# Designing a nanobody against ribonuclease VapC

The target is VapC, a bacterial ribonuclease. Its binding site is built from helices and neighbouring loops, and mixes hydrophobic, polar and charged residues.

Target sequence: MILLDTNVLSALMRDTPDPAVVEWLDNQPAESIWTTSVTVFEIRIGIELLTPSRRRKRLDEIFSQLLDEDLDGRVQSFDLTAALAAGTIAATQQRIGRAVEIRDVQIAGIAASRHATLATRNTRHFDESGVDLVNPWD

Starting nanobody: QLQLVESGGGLVQAGGSMRLSCAASGSIENKVMGWHRQAPGKQRELVAAIFNGATYYDDSVKGRFTISRDNTKNTVYLQMNSLKVEDTAVYYCARLKIINFGALYWGQGTQVTVSS

Every structure and binding outcome here is computed by a prediction model, not measured. Residues are numbered sequentially along each chain, rather than by an antibody scheme.

The nanobody meets the target through its binding loops, CDR1, CDR2 and CDR3. Every replacement is made in the best nanobody so far, called the incumbent, and judged against it.

## Round 1: Leu104Asn

Problem: Leu104, in CDR3, rests against target Glu69. Determine whether predicted binding rises after Leu104Asn.

Solution: No, it falls sharply, and the starting design stays. The variant cannot be placed reliably on the target. Leucine may shelter the neighbouring salt bridge between binder Arg95 and target Glu69 in a way that polar asparagine cannot.

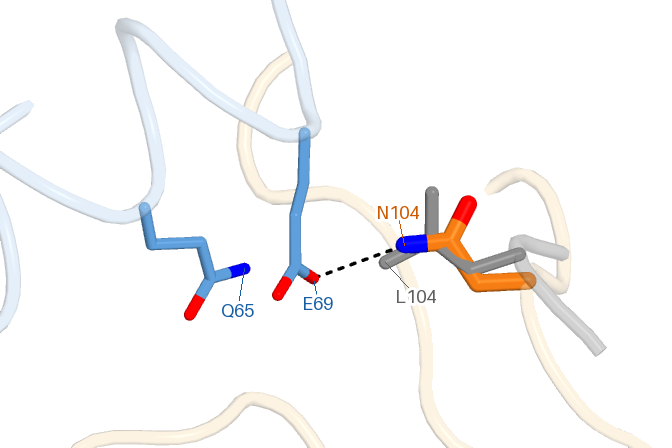
Leu104Asn, with the old side chain in gray, the new one in orange, and target Gln65 and Glu69 in blue. Here and below, any dashes link polar atoms that lie close in one sampled model; only those that persist from model to model count as bonds in the text.

## Round 2: Ile98Pro

Problem: Ile98, in CDR3, touches target Leu12, Gln65 and Leu66, and its backbone hydrogen-bonds to target Asp70. Report the expected binding outcome of Ile98Pro.

Solution: Binding is expected to be severely impaired, so the replacement is dropped. No trustworthy pose emerges. Proline lacks an amide hydrogen and restricts the backbone, so it could disrupt both the hydrogen bond and the loop's shape.

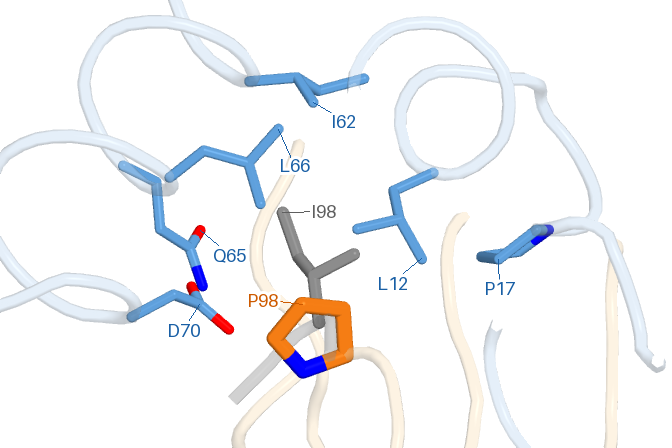
Ile98Pro, laid onto the earlier design's pose, with target Leu12, Gln65, Leu66 and Asp70.

## Round 3: Ile98Asn

Problem: Consider the same isoleucine, beside target Leu12 and Leu66. Comment on whether Ile98Asn favours or disfavours predicted binding.

Solution: It strongly disfavours predicted binding, and Ile98 stays. The pose is again uncertain. Asparagine retains the backbone amide, which suggests that the hydrophobic side chain matters in its own right.

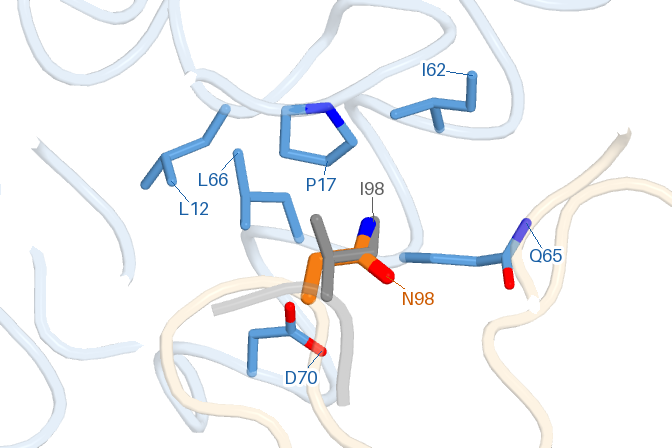
Ile98Asn with target Leu12, Gln65, Leu66 and Asp70.

## Round 4: Asn100Arg

Problem: Asn100, in CDR3, lies against target Asp26. Would you expect Asn100Arg to hold the target more firmly than the incumbent does?

Solution: Yes, more firmly in the model, and it becomes the incumbent. Arginine still touches target Asp26 and hydrogen-bonds to the backbone of target Leu25, Asp26 and Gln28. A helix ends here, and its exposed carbonyl oxygens probably suit a long, positive side chain.

Elsewhere, the backbone of binder Asn30 gains a hydrogen bond to target Gln65, which binder Ile98 stops touching. Binder Ile99 trades target Leu71 for Leu12 and Leu66.

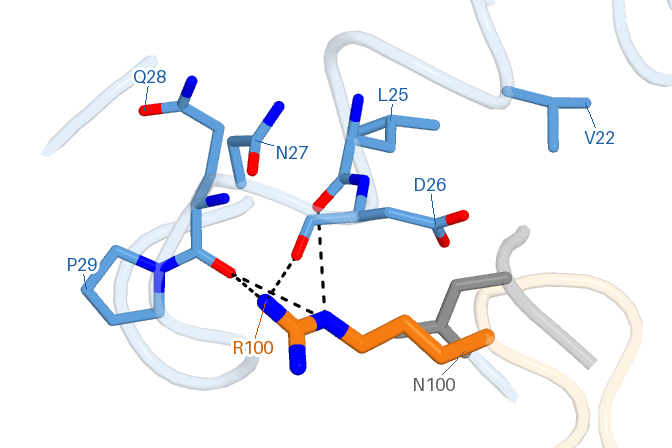
Asn100Arg with target Leu25, Asp26 and Gln28.

## Round 5: Arg100Lys

Problem: Arg100 now bonds to the target backbone at Leu25, Asp26 and Gln28. Does Arg100Lys strengthen or weaken the modelled complex?

Solution: It strengthens the modelled complex and is carried forward. Lysine keeps the bonds to target Asp26 and Gln28, loses that to Leu25, and settles against Ala30. Binder Asn52 also gains contact with target Asp15. The compact ammonium group may fit the helix end better than arginine's broad tip.

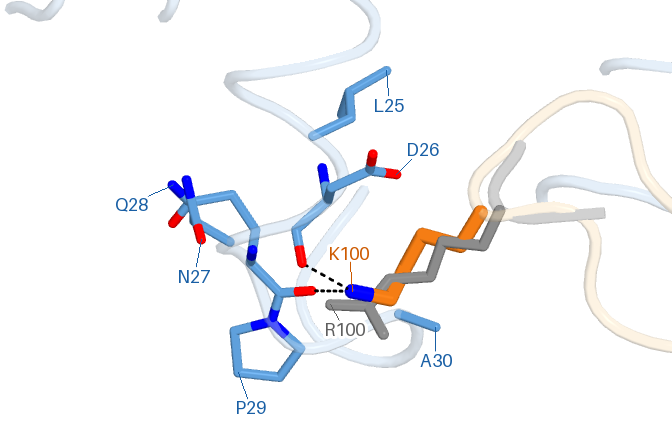
Arg100Lys with target Leu25, Asp26, Gln28 and Ala30.

## Round 6: Gly53Glu

Problem: Gly53, in CDR2, shares a backbone-to-backbone hydrogen bond with target Asp15. Determine whether predicted binding rises after Gly53Glu.

Solution: No, it stays about flat, and the incumbent remains. Glutamate puts a negative charge near target Asp15. The contacts do not explain why this apparent repulsion costs so little.

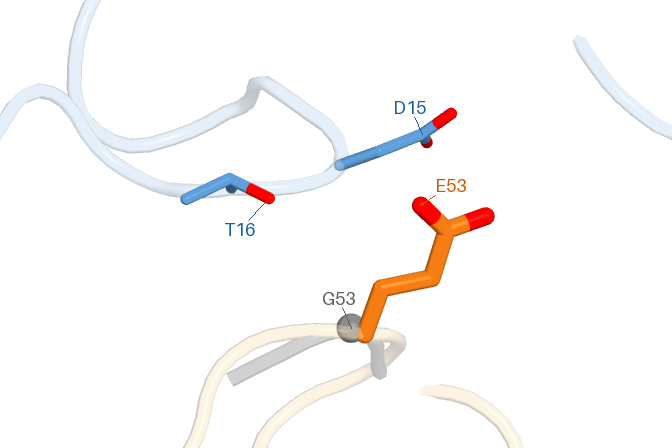
Gly53Glu with target Asp15 and Thr16.

## Round 7: Asn52Leu + Gly53Ala

Problem: In CDR2, Asn52 touches target Asp15, and Gly53 bonds to that residue's backbone. Report the expected binding outcome of Asn52Leu + Gly53Ala.

Solution: Binding is expected to improve, and both replacements are kept. Leu52 touches target Asp15 and also reaches Arg58 and Ile62, while binder Ala53 preserves the backbone bond. Added nonpolar contact is a plausible cause, but neither replacement is tested alone.

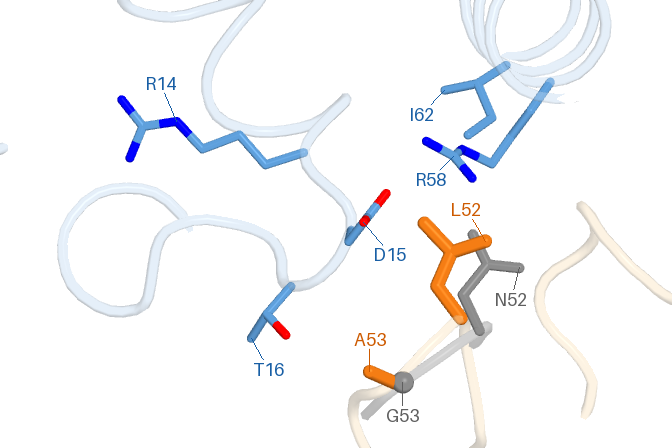
Asn52Leu + Gly53Ala with target Asp15, Arg58 and Ile62.

## Round 8: Lys100Arg

Problem: Lys100 bonds to the backbone of target Asp26 and Gln28 and touches Ala30. Comment on whether Lys100Arg favours or disfavours predicted binding with CDR2 altered.

Solution: It disfavours predicted binding, so lysine stays. Arginine keeps those bonds but leans on target Asp26 instead of Ala30, and binder Ile99 loses target Leu66. As in round 5, shape seems to matter alongside charge.

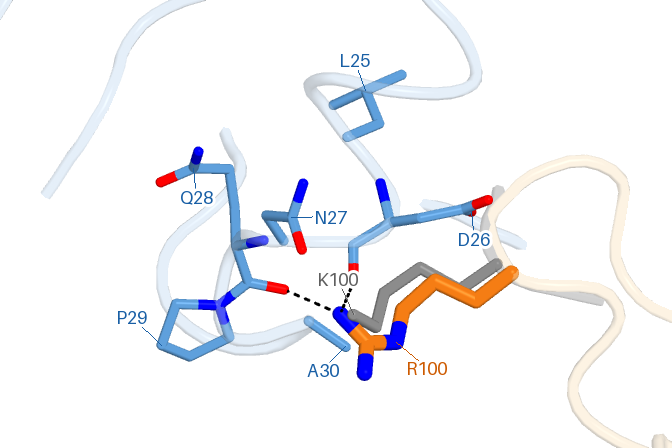
Lys100Arg with target Asp26, Gln28 and Ala30.

## Round 9: Lys100Asn

Problem: Lys100 reaches the target backbone at Asp26 and Gln28. What is your prediction: does Lys100Asn leave the target bound more firmly?

Solution: No, far less firmly by prediction, and the incumbent stands. Asparagine only grazes target Asp26 and Ala30. Binder Asn30 loses its bond to target Gln65, while binder Ile98 regains contact there. A short, neutral side chain apparently cannot stand in for lysine.

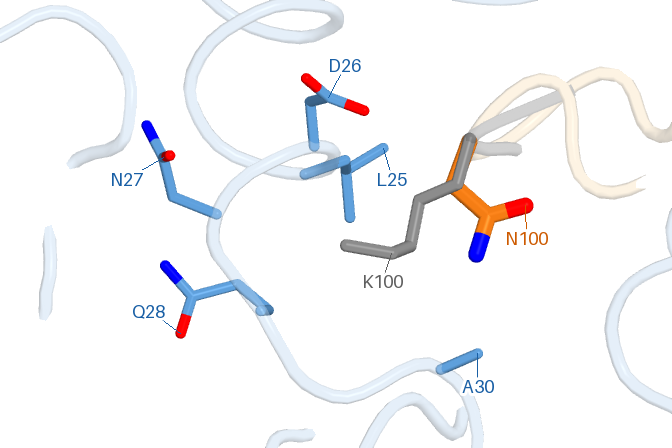
Lys100Asn with target Asp26, Gln28 and Ala30.

## Round 10: Phe51Met + Ile99Asn

Problem: Phe51, in CDR2, sits against target Pro17 and Ile62. Ile99, in CDR3, contacts target Leu12, Leu25, Leu66 and Asp70, bonding to the last through its own backbone. Does Phe51Met + Ile99Asn strengthen or weaken the modelled complex?

Solution: It greatly weakens the modelled complex, and neither replacement is kept. No dependable arrangement is found. Placing a polar amide among leucines is probably costly, though losing the aromatic ring may also contribute.

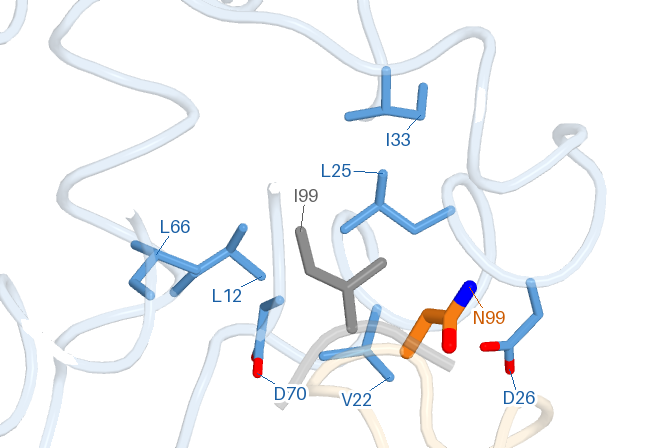
Ile99Asn with target Leu12, Leu25, Leu66 and Asp70.

## Round 11: Lys100Glu

Problem: Lys100 donates hydrogen bonds to the backbone of target Asp26 and Gln28. Determine whether predicted binding rises after Lys100Glu.

Solution: No, it falls steeply, and lysine remains. Glutamate lies against target Asp26 without those bonds, and the like charges probably repel. Target Gln65 also switches its backbone partner from binder Asn30 to binder Leu96.

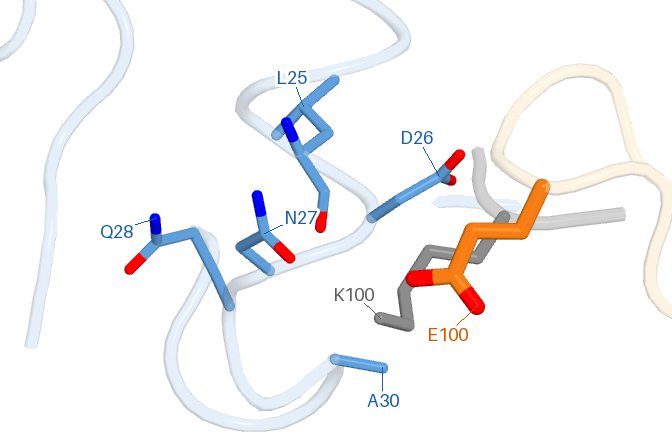
Lys100Glu with target Asp26, Gln28 and Ala30.

## Round 12: Asn30Lys + Lys31Asn

Problem: In CDR1, Asn30 touches target Arg58 and hydrogen-bonds to Glu61 and, through its backbone, to Gln65. Binder Lys31 just brushes target Gln65. Report the expected binding outcome of Asn30Lys + Lys31Asn.

Solution: Binding is expected to be badly impaired, and the pair is discarded. The pose is too uncertain to read contacts from. The swap preserves net charge, so the placement of these side chains presumably matters.

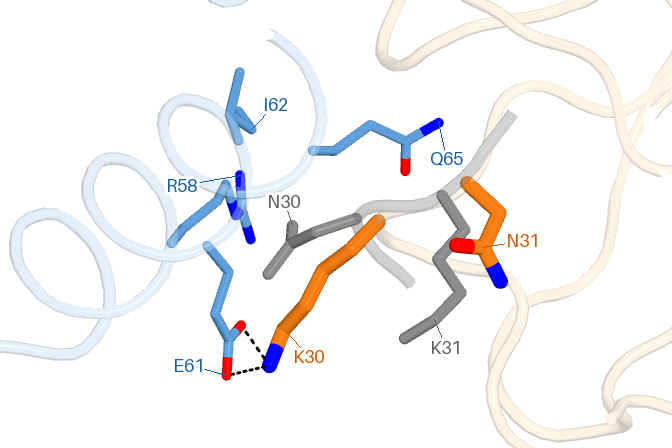
Asn30Lys + Lys31Asn with target Arg58, Glu61 and Gln65.

## Round 13: Lys100Val

Problem: Besides bonding to the target backbone, Lys100 touches target Ala30. Would you expect Lys100Val to hold the target more firmly?

Solution: No, the computed hold is much weaker, and the incumbent stays. Valine rests on target Asp26, but its side chain cannot donate hydrogen bonds. Nonpolar contact alone seems insufficient here.

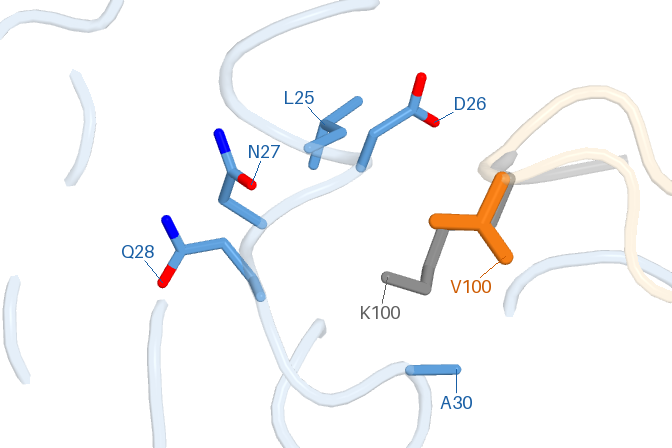
Lys100Val with target Asp26, Gln28 and Ala30.

## Round 14: Phe101Arg

Problem: Phe101, in CDR3, makes no consistent contact with the target. Does Phe101Arg strengthen or weaken the modelled complex?

Solution: It strengthens the modelled complex, giving a new incumbent. Arg101 forms a salt bridge with target Asp26. The gain probably comes from pairing with that aspartate's side chain while binder Lys100 holds its backbone.

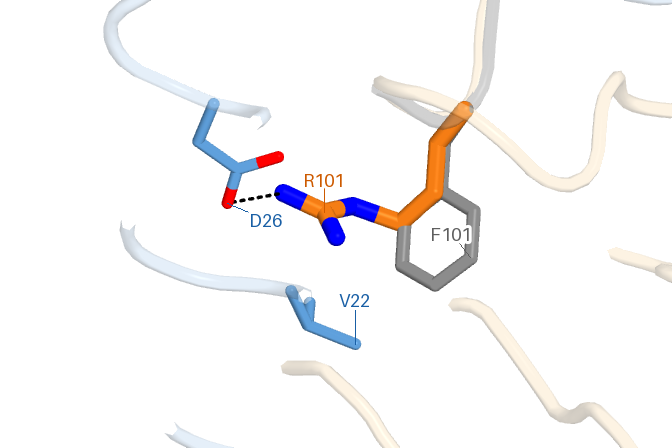
Phe101Arg with target Val22 and Asp26.

## Round 15: Glu29Ala

Problem: Glu29, in CDR1, makes only glancing contact with target Arg54. Determine whether predicted binding rises after Glu29Ala.

Solution: No, it stays roughly level, so Glu29 is retained. Alanine has no lasting contact with the target. The opposite charges were probably too loosely paired to contribute much.

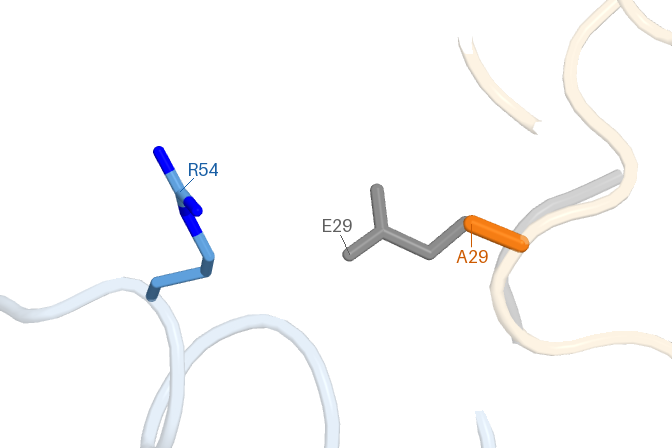
Glu29Ala with target Arg54.

## Round 16: Asn30Lys

Problem: Asn30 still touches target Arg58 and bonds to Glu61 and Gln65. Report the expected binding outcome of Asn30Lys alone.

Solution: Binding is expected to be impaired, and Asn30 stays. Lysine forms a salt bridge with target Glu61 and keeps the Arg58 contact and the backbone bond to Gln65. These contacts do not readily explain the loss, although repulsion from target Arg58 may outweigh the bridge.

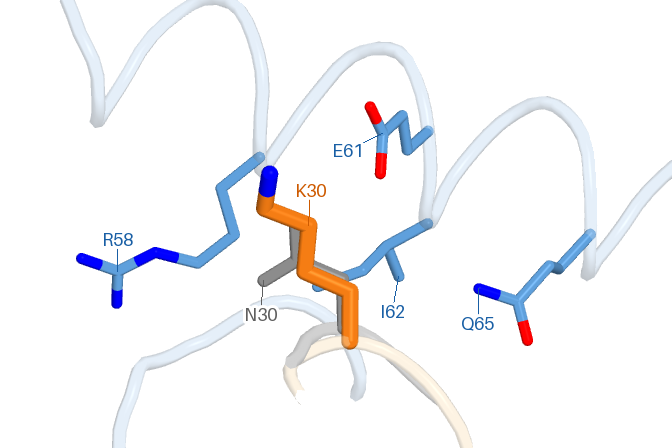
Asn30Lys with target Arg58, Glu61 and Gln65.

## Round 17: Ala54Gly + Lys100Asp

Problem: Ala54, in CDR2, grazes target Pro17. Binder Lys100 bonds to the backbone of target Asp26 and Gln28 and lies against Gln28 and Ala30. Comment on whether Ala54Gly + Lys100Asp favours or disfavours predicted binding.

Solution: It strongly disfavours predicted binding, and the incumbent stands. Gly54 merely brushes target Thr16, and Asp100 scarcely reaches target Leu25 and Asp26. CDR2 contacts also shift: Phe51 loses target Ile62, and Ala53 loses its backbone bond to target Asp15. A penalty for aspartate would agree with round 11, but glycine may share the blame.

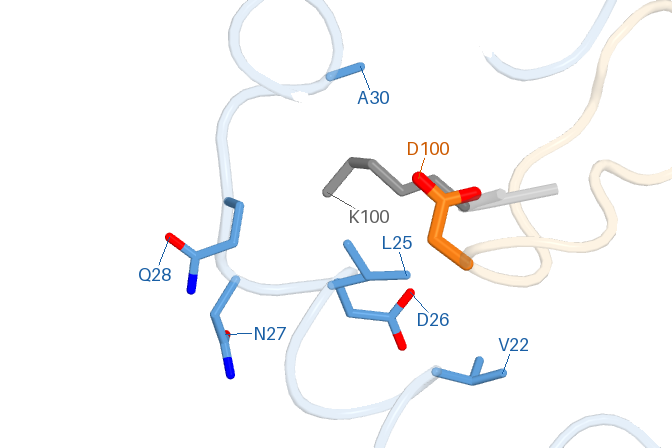
Lys100Asp with target Leu25, Asp26, Gln28 and Ala30.

## What this target wants from a binder

The best design is that of round 14, carrying Asn52Leu + Gly53Ala + Asn100Lys + Phe101Arg. It is predicted to bind far better than the start, with a confidently modelled interface.

Final nanobody: QLQLVESGGGLVQAGGSMRLSCAASGSIENKVMGWHRQAPGKQRELVAAIFLAATYYDDSVKGRFTISRDNTKNTVYLQMNSLKVEDTAVYYCARLKIIKRGALYWGQGTQVTVSS

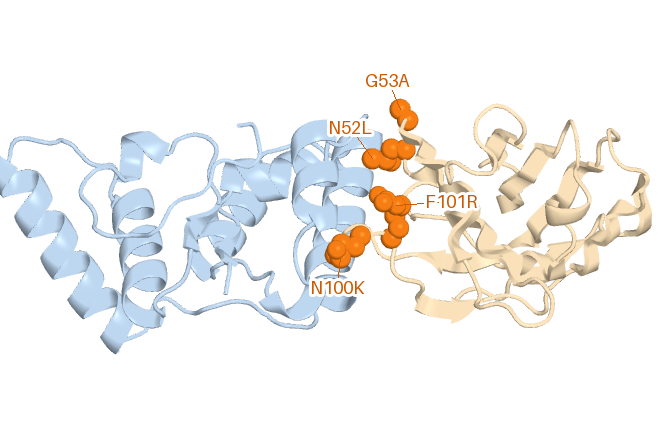
The final complex, with the target in pale blue, the binder in pale orange, and side chains that differ from the start as orange spheres.

The predictions favour a CDR3 with hydrophobic residues followed by positive ones. Binder Ile98 and Ile99 together cover target Leu12, Leu25, Ile33 and Leu66, and their backbones bond to target Asp70. At binder position 100, lysine fares best against the target backbone at Asp26 and Gln28, ahead of arginine. At position 101, arginine is favoured, pairing with target Asp26.

Binder Leu104 rests on target Glu69. The untested binder residues Arg95 and Lys97 engage target Glu69 and Asp70, respectively. In CDR2, the favoured design sets Phe51 and Leu52 against target Ile62, with Ala53 bonded to the backbone of target Asp15. In CDR1, asparagine is preferred to lysine at position 30, while position 29 tolerates alanine.

The predictions argue against short or acidic side chains at binder position 100, proline at 98, and asparagine at 98 or 104. Asparagine is probably unwelcome at 99 too, though it is tested there only alongside another replacement.